The binder covers a patch of the bacterial mitomycin resistance protein where helices present tryptophans and smaller nonpolar side chains, bordered by polar loops and lysines.

Target sequence: MLRVSDKRPCRLEDLPNIGKAIAGDLRSVGILNPEQLAEHEPLETFQALEPVMGHRHDPCVLYALMAVAHYLKCGEALPWWKFTTRGKELLQSTRN

The starting design is an 86-residue minibinder: QSLKMRLAKRLMRKLIAAAEKEGFDIKEFLIFLHMYMRLFLGSYDPDAPEEGSESLSPENQNKFGQFIEDYIKNNAPEDFEAVENA

Backbone model:
Amino acid sequence: MLRVSDKRPCRLEDLPNIGKAIAGDLRSVGILNPEQLAEHEPLETFQALEPVMGHRHDPCVLYALMAVAHYLKCGEALPWWKFTTRGKELLQSTRN
Amino acid sequence: QSLKMRLAKRLMRKLIAAAEKEGFDIKEFLIFLHMYMRLFLGSYDPDAPEEGSESLSPENQNKFGQFIEDYIKNNAPEDFEAVENA
């Protein structure tokens, strides 16, 4: 469920597409807040999450992280499923 | 089965029934619905389809995602919160 704040987000759960489960996963790899999340490319963060997420490590996690990066750059809160085409292309490009 | 799983199945049954009334492809809708439950609600069902978002067109993902959020907002906001917090 998308949430939008009128002020700068302070917690991971304040970000669009990030609920309690994903926020916990991010904290477990040392990403504790939106500023730290912004220091990494979405694909980099997605790859770092694989050991902690196991079978939950679905491509839609990457799409959610891309949506968050978009929000942090321009303020537009979009759901993760708007990023599926771009995300699939990104995953395919890492196979080369 | 856990309380979270029982509440999740209750919400999913409501969404599936609504999707059937809309005439959605139920196989594709179920793939999307289980991804939604895993990502947003932390609810893993071991009987869920193995397919992920890669088996669905972007158009259907947009349609299903919008449908699920609208349905929950209008009909089941308390069900969503109950699963999230369980």

All structures and binding effects here are computed, with none measured in an experiment.

At the start, the binder's second helix lies against target Ile22, Cys60, Trp80 and Trp81, with further contacts from the following loop and the third and fourth helices. Each candidate makes one swap in the template, meaning the best design so far.

## Position 40: lysine

What does F40K do in the binder's second helix, where Phe40 rests against target Asn17, Trp80 and Trp81?

The candidate scores level with the template, which stays as it is. Lys40 only grazes Asn17, so the ring's contacts with the tryptophans seem dispensable.

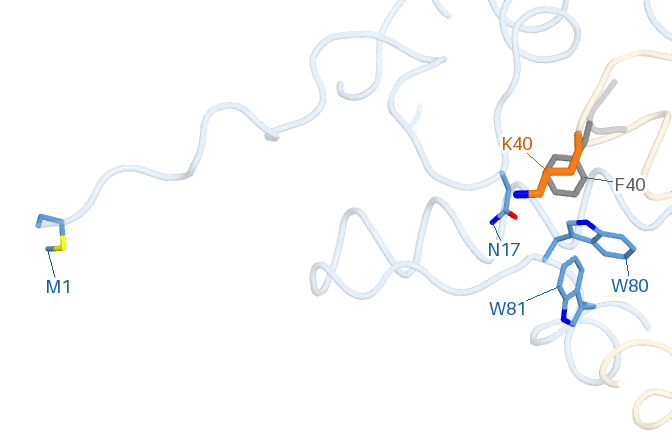
F40K, with the old side chain in gray, the new one in orange, and target Met1, Asn17, Trp80 and Trp81 in blue. In every panel, a dashed line is a polar contact in that particular model; the text goes by what most predictions agree on, which may be fewer bonds.

## Position 38: lysine

Binder Arg38, on the same helix, forms a salt bridge with target Asp58. How does R38K compare?

The prediction is essentially unchanged, and Arg38 stays. Lysine makes the same bridge, suggesting that either positive side chain can serve.

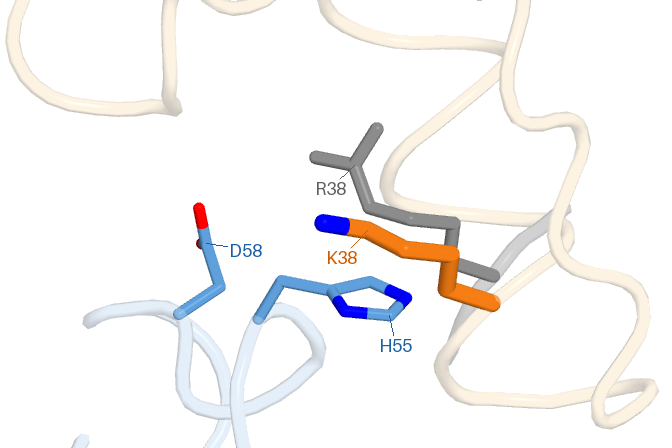
R38K beside target His55 and Asp58.

## Position 80: leucine

In the binder's fourth helix, Phe80 leans on target Met1. What follows from F80L?

Neither a gain nor a loss is predicted, so the swap is left behind. Leu80 has no lasting contact with the target, which implies that the packing against Met1 adds little.

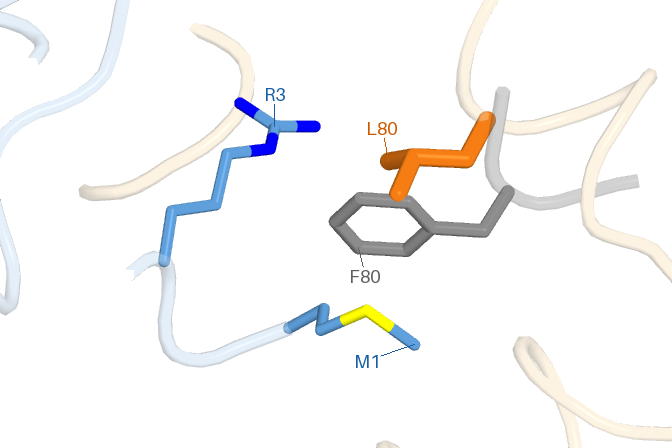
F80L with target Met1 and Arg3.

## Position 69: arginine

What happens when E69R reverses the charge of binder Glu69, a third-helix residue lying against target Trp81?

It scores about the same and is not kept. Arg69 only brushes Trp81; elsewhere, binder Met35 gains contact with target Cys60 while binder Tyr36 leaves Trp81. A negative charge appears unnecessary here.

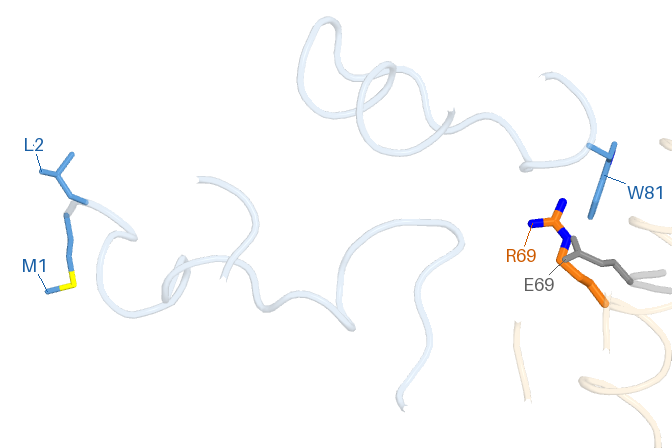
E69R near target Met1, Leu2 and Trp81.

## Position 36: phenylalanine

Binder Tyr36 sits in the second helix against target Trp81. How does removing its hydroxyl through Y36F affect the design?

The result is a near tie, and tyrosine remains. Phe36 makes no persistent target contact, so neither the hydroxyl nor steady packing on Trp81 seems essential in this template.

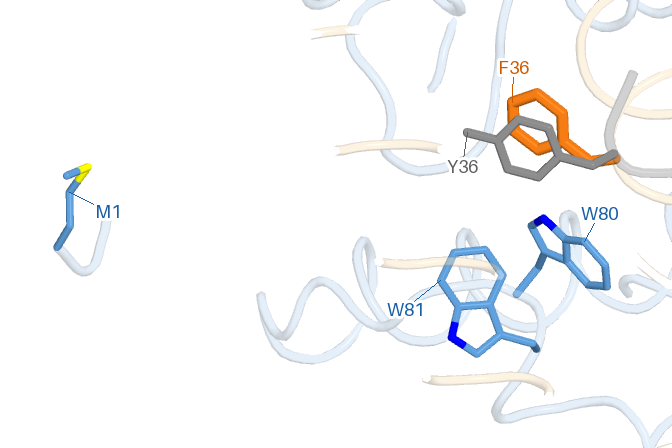
Y36F with target Met1, Trp80 and Trp81.

## Position 53: proline

Ser53, in the binder's loop, lightly touches target Asp58, Pro59, Cys60, Tyr63 and Lys88. What comes of S53P?

A large predicted gain makes this candidate the template. Pro53 settles against target Cys60 and Trp80. Other binder residues gain contacts too: Met35 with Cys60, Arg38 with target Arg56, and Glu54 through a hydrogen bond to Tyr63. Proline's nonpolar ring suits this patch, and its restricted backbone probably holds the loop in a shape that fits the target.

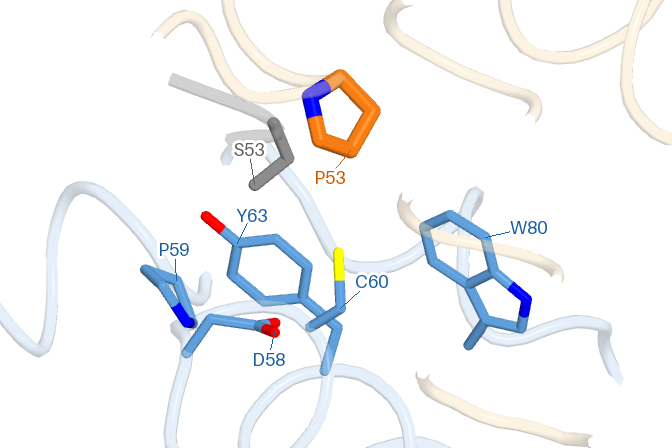
S53P among target Asp58, Pro59, Cys60, Tyr63 and Trp80.

## Position 66: isoleucine

What is the effect of Q66I in the binder's third helix, where Gln66 just reaches target Trp81?

This candidate scores alongside the template and is set aside. Ile66 also makes only glancing contact, perhaps sitting too far out to bury its nonpolar surface.

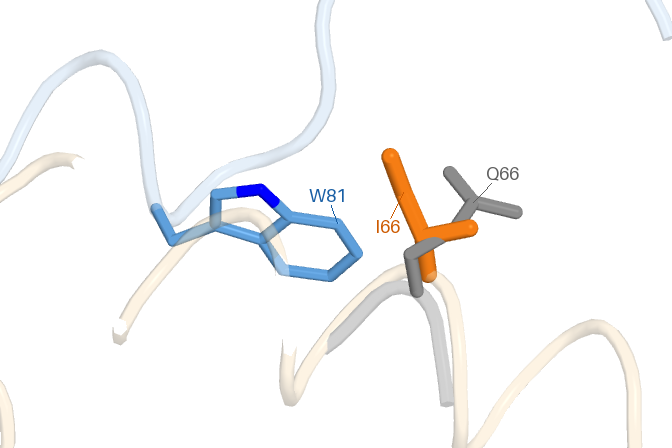
Q66I next to target Trp81.

## Position 42: alanine

Gly42, in the binder's loop, skims target Ala21 and Arg56. How does the design respond to the methyl group added by G42A?

It scores far below the template, so glycine stays. No reliable bound arrangement emerges, leaving no new contacts to interpret. The methyl may crowd the target, or the loop may need backbone angles that glycine adopts more easily.

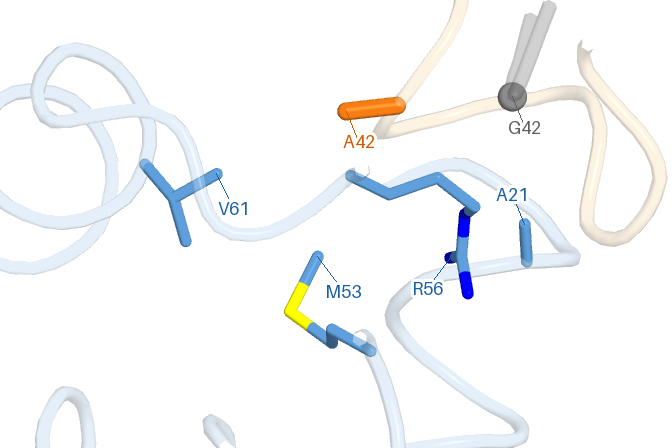
G42A with target Ala21, Met53, Arg56 and Val61.

## Position 54: tyrosine

The binder's loop residue Glu54 hydrogen-bonds to target Tyr63 and lies against both it and Lys88. Where does E54Y land?

The predicted loss is large, and the swap is dropped. Tyr54 meets target Thr84 and Lys88. Binder Leu39 trades target Val61 for Cys60, while binder Pro53 loses Cys60 and Arg38 loses target Arg56. The bulky ring may disturb the seating of the loop and its neighbors.

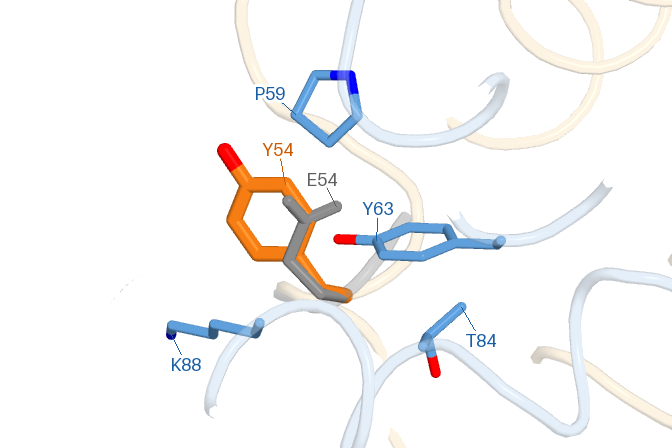
E54Y beside target Pro59, Tyr63, Thr84 and Lys88.

## Position 40: methionine

Binder Phe40 now contacts target Asn17 and Trp80. What does the flexible nonpolar chain of F40M bring?

It scores above the template and is carried forward with Pro53. Met40 lies against target Met1 and Asn17, and binder Leu39 gains contact with target Cys60. Methionine may fit this edge more easily than a rigid ring. Flexibility alone is probably insufficient, since lysine makes no difference in the starting design.

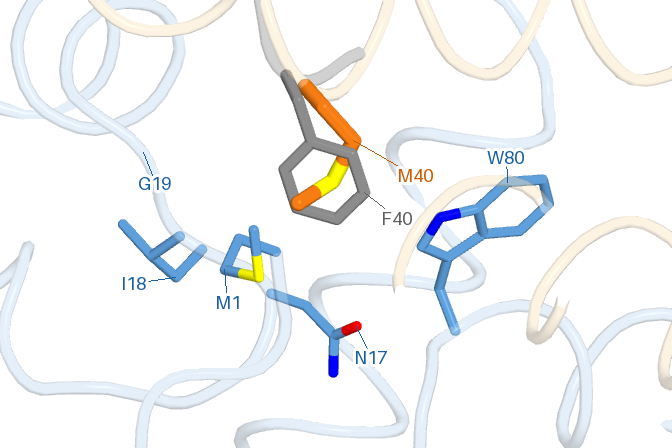
F40M among target Met1, Asn17, Ile18, Gly19 and Trp80.

## Position 44: glutamine

How does Y44Q fare in the binder's loop, where Tyr44 rests on target His55?

A loss is predicted, and Tyr44 is retained. Gln44 still touches His55, but a small amide probably covers the histidine less well than a broad aromatic ring.

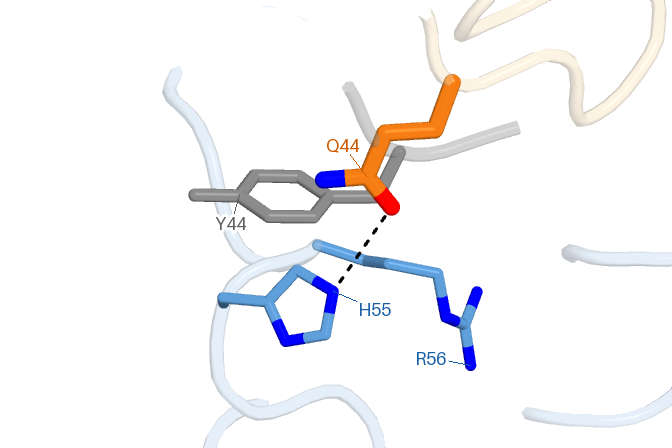
Y44Q with target His55 and Arg56.

## Position 36: methionine

In this template, binder Tyr36 contacts target Trp80 and Trp81 and hydrogen-bonds to the backbone of target Met1. What happens with Y36M?

The candidate scores far below the template and is discarded. Met36 reaches both tryptophans, but the hydrogen bond disappears and binder Met40 leaves target Asn17. Given the earlier tolerance of phenylalanine, the missing ring is a likelier cause than the missing hydroxyl.

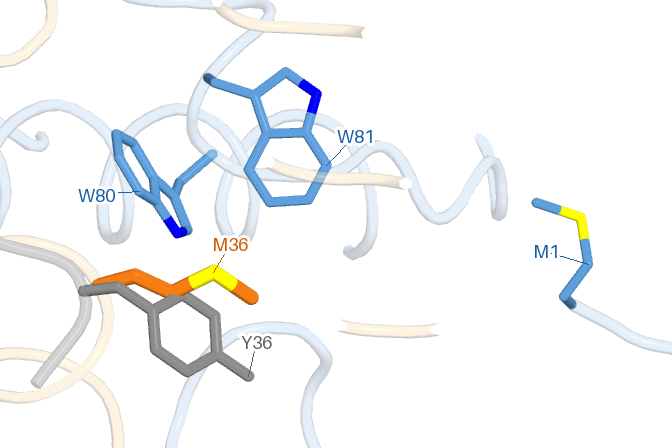
Y36M near target Met1, Trp80 and Trp81.

## Position 39: phenylalanine

Leu39, on the binder's second helix, nestles among target Ile22, Cys60, Val61, Ala64 and Trp80. How does this pocket take L39F?

The swap brings a large predicted loss, so leucine stays. Phe39 keeps Cys60, Ala64 and Trp80 but misses Ile22 and Val61. Binder Met40 and Pro53 also lose target Asn17 and Cys60, respectively, and binder Asn62 loses a hydrogen bond to target Trp81. The ring seems too large to seat without shifting the surrounding interface.

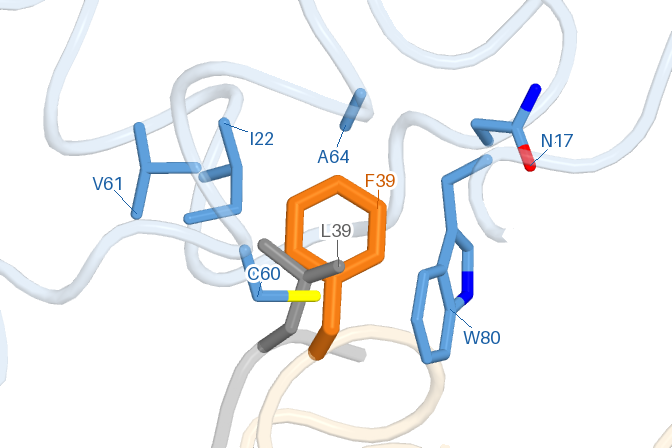
L39F among target Asn17, Ile22, Cys60, Val61, Ala64 and Trp80.

## Position 35: alanine

Binder Met35 extends from the second helix to target Asp58 and Cys60. What results when M35A shortens it?

There is a predicted gain, and Ala35 joins the template. It makes only faint contact with Cys60, so the contacts alone do not explain the result. One possibility is that the smaller side chain relieves crowding beside the charged Asp58.

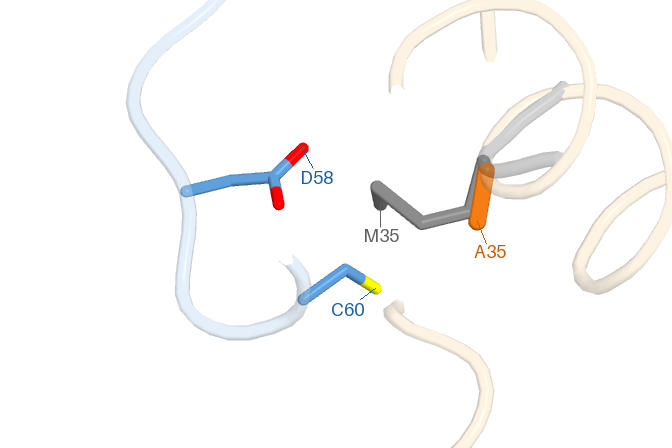
M35A beside target Asp58 and Cys60.

## Position 36: methionine beside Ala35

With alanine as its neighbor, binder Tyr36 still lies against target Trp80 and Trp81. How does Y36M score in this setting?

It falls below the template and is not adopted. Met36 again touches both tryptophans. This time tyrosine has no hydrogen bond to lose, strengthening the inference that its aromatic shape matters.

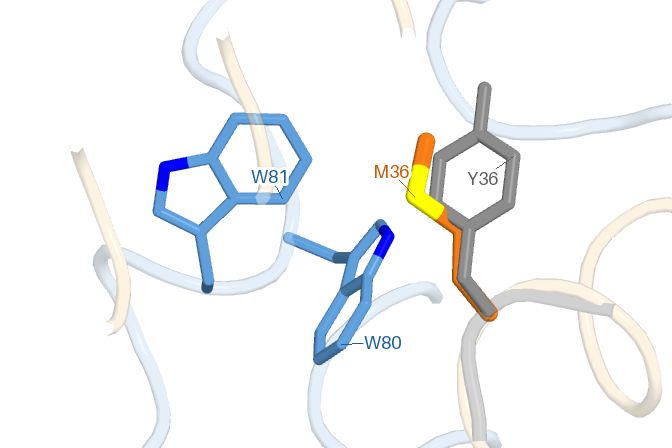
Y36M with target Trp80 and Trp81.

## Position 54: arginine

Binder Glu54 still hydrogen-bonds to target Tyr63 and touches Lys88. What does the charge reversal E54R do?

The prediction hardly moves, and glutamate stays. Arg54 rests against target Thr84 and Lys88 despite sharing the lysine's charge. Arginine and tyrosine both give up the Tyr63 bond, so its absence alone is unlikely to explain tyrosine's loss. A flexible chain may be easier to accommodate, although the templates differ.

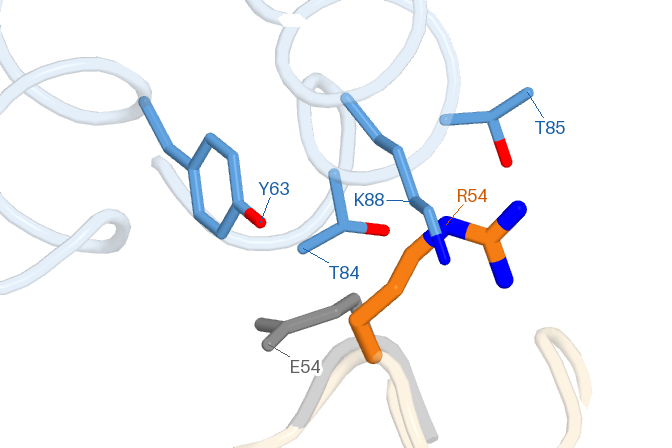
E54R near target Tyr63, Thr84, Thr85 and Lys88.

## Position 85: glutamate

Asn85, in the binder's fourth helix, hydrogen-bonds to target Lys20. What comes of adding a negative charge through N85E?

The two designs score about equally, leaving the template unchanged. Glu85 lies along Lys20 and forms a salt bridge, whose benefit may be offset by the cost of drawing both charges out of water.

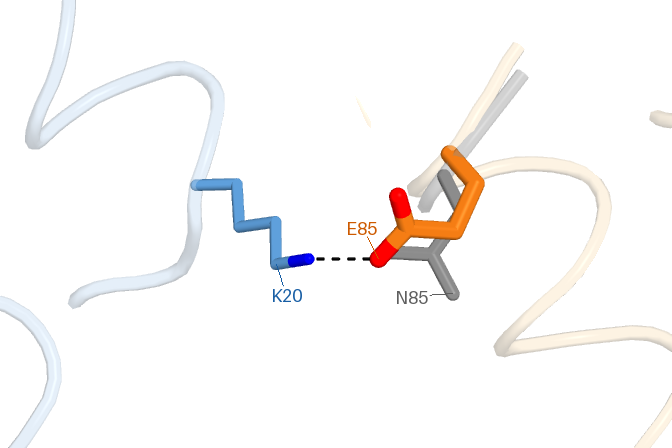
N85E next to target Lys20.

## Position 62: tyrosine

How does N62Y compare in the binder's third helix, where Asn62 hydrogen-bonds to target Lys82?

No clear change is predicted, and asparagine remains. Tyr62 rests against target Trp81 and Lys82, apparently exchanging the hydrogen bond for packing of similar value.

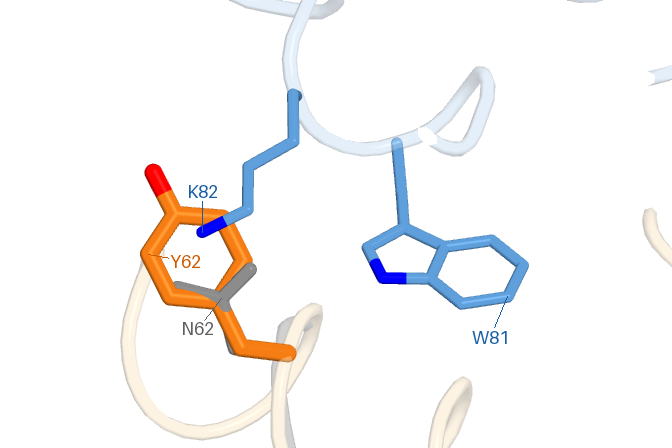
N62Y with target Trp81 and Lys82.

## Position 75: glutamate

Asn75, also in the binder's third helix, has no lasting target contact. What does N75E do?

It scores on a par with the template and is not kept. Glu75 also stays clear of the target, which probably explains the indifference.

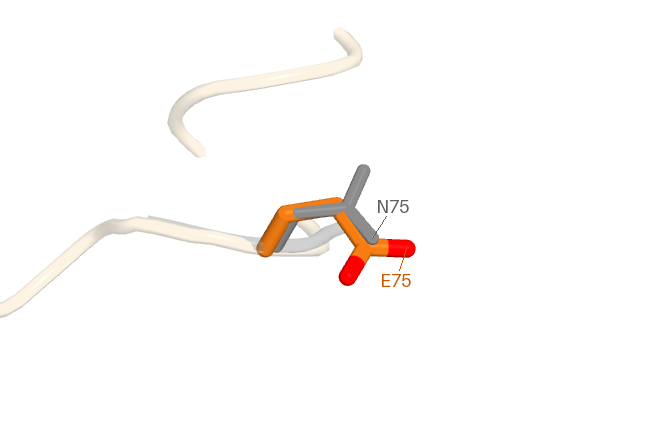
N75E, with no target residue close enough to be drawn.

## What the target wants from a binder

The best design overall is M35A+F40M+S53P, which scores far above the start and has a confidently predicted interface.

Its sequence: QSLKMRLAKRLMRKLIAAAEKEGFDIKEFLIFLHAYMRLMLGSYDPDAPEEGPESLSPENQNKFGQFIEDYIKNNAPEDFEAVENA

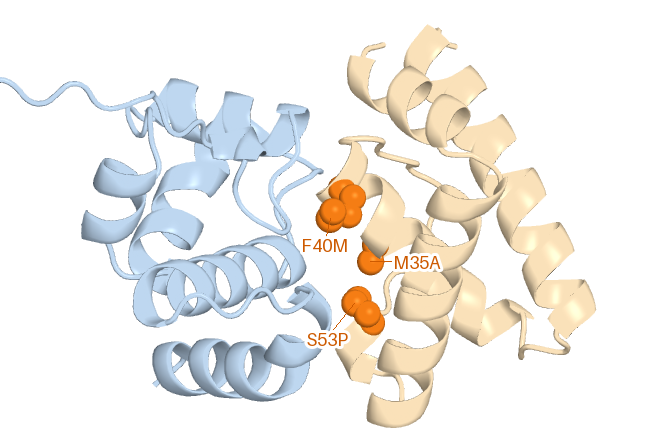
The whole final complex, with the target in pale blue, the binder in pale orange and the side chains that differ from the start as orange spheres.

The predictions favor a closely fitted nonpolar center. Binder Leu39 fills the pocket formed by target Ile22, Cys60, Val61, Ala64 and Trp80, while Pro53, the source of the largest predicted gain, covers Cys60 and Trp80. Along the binder's second helix, they favor a small alanine at 35, an aromatic ring at 36 beside the target's tryptophans, and methionine at 40 against target Asn17. Binder Phe32 also meets the tryptophans, though no swap tests it. In the binder's loop, the preference is for glycine at 42 and tyrosine at 44, the latter against target His55.

The rim is more permissive. Either arginine or lysine at binder position 38 pairs with target Asp58, and glutamate or arginine serves at 54. The swaps tried in the third and fourth helices leave predicted binding about the same, even when they add a salt bridge or aromatic packing.

The predictions argue against phenylalanine at binder position 39, tyrosine at 54, even a methyl group at 42, and trading the rings at 36 and 44 for flexible chains. On this surface, they favor side chains whose size and shape fit the site over those that simply offer more bulk.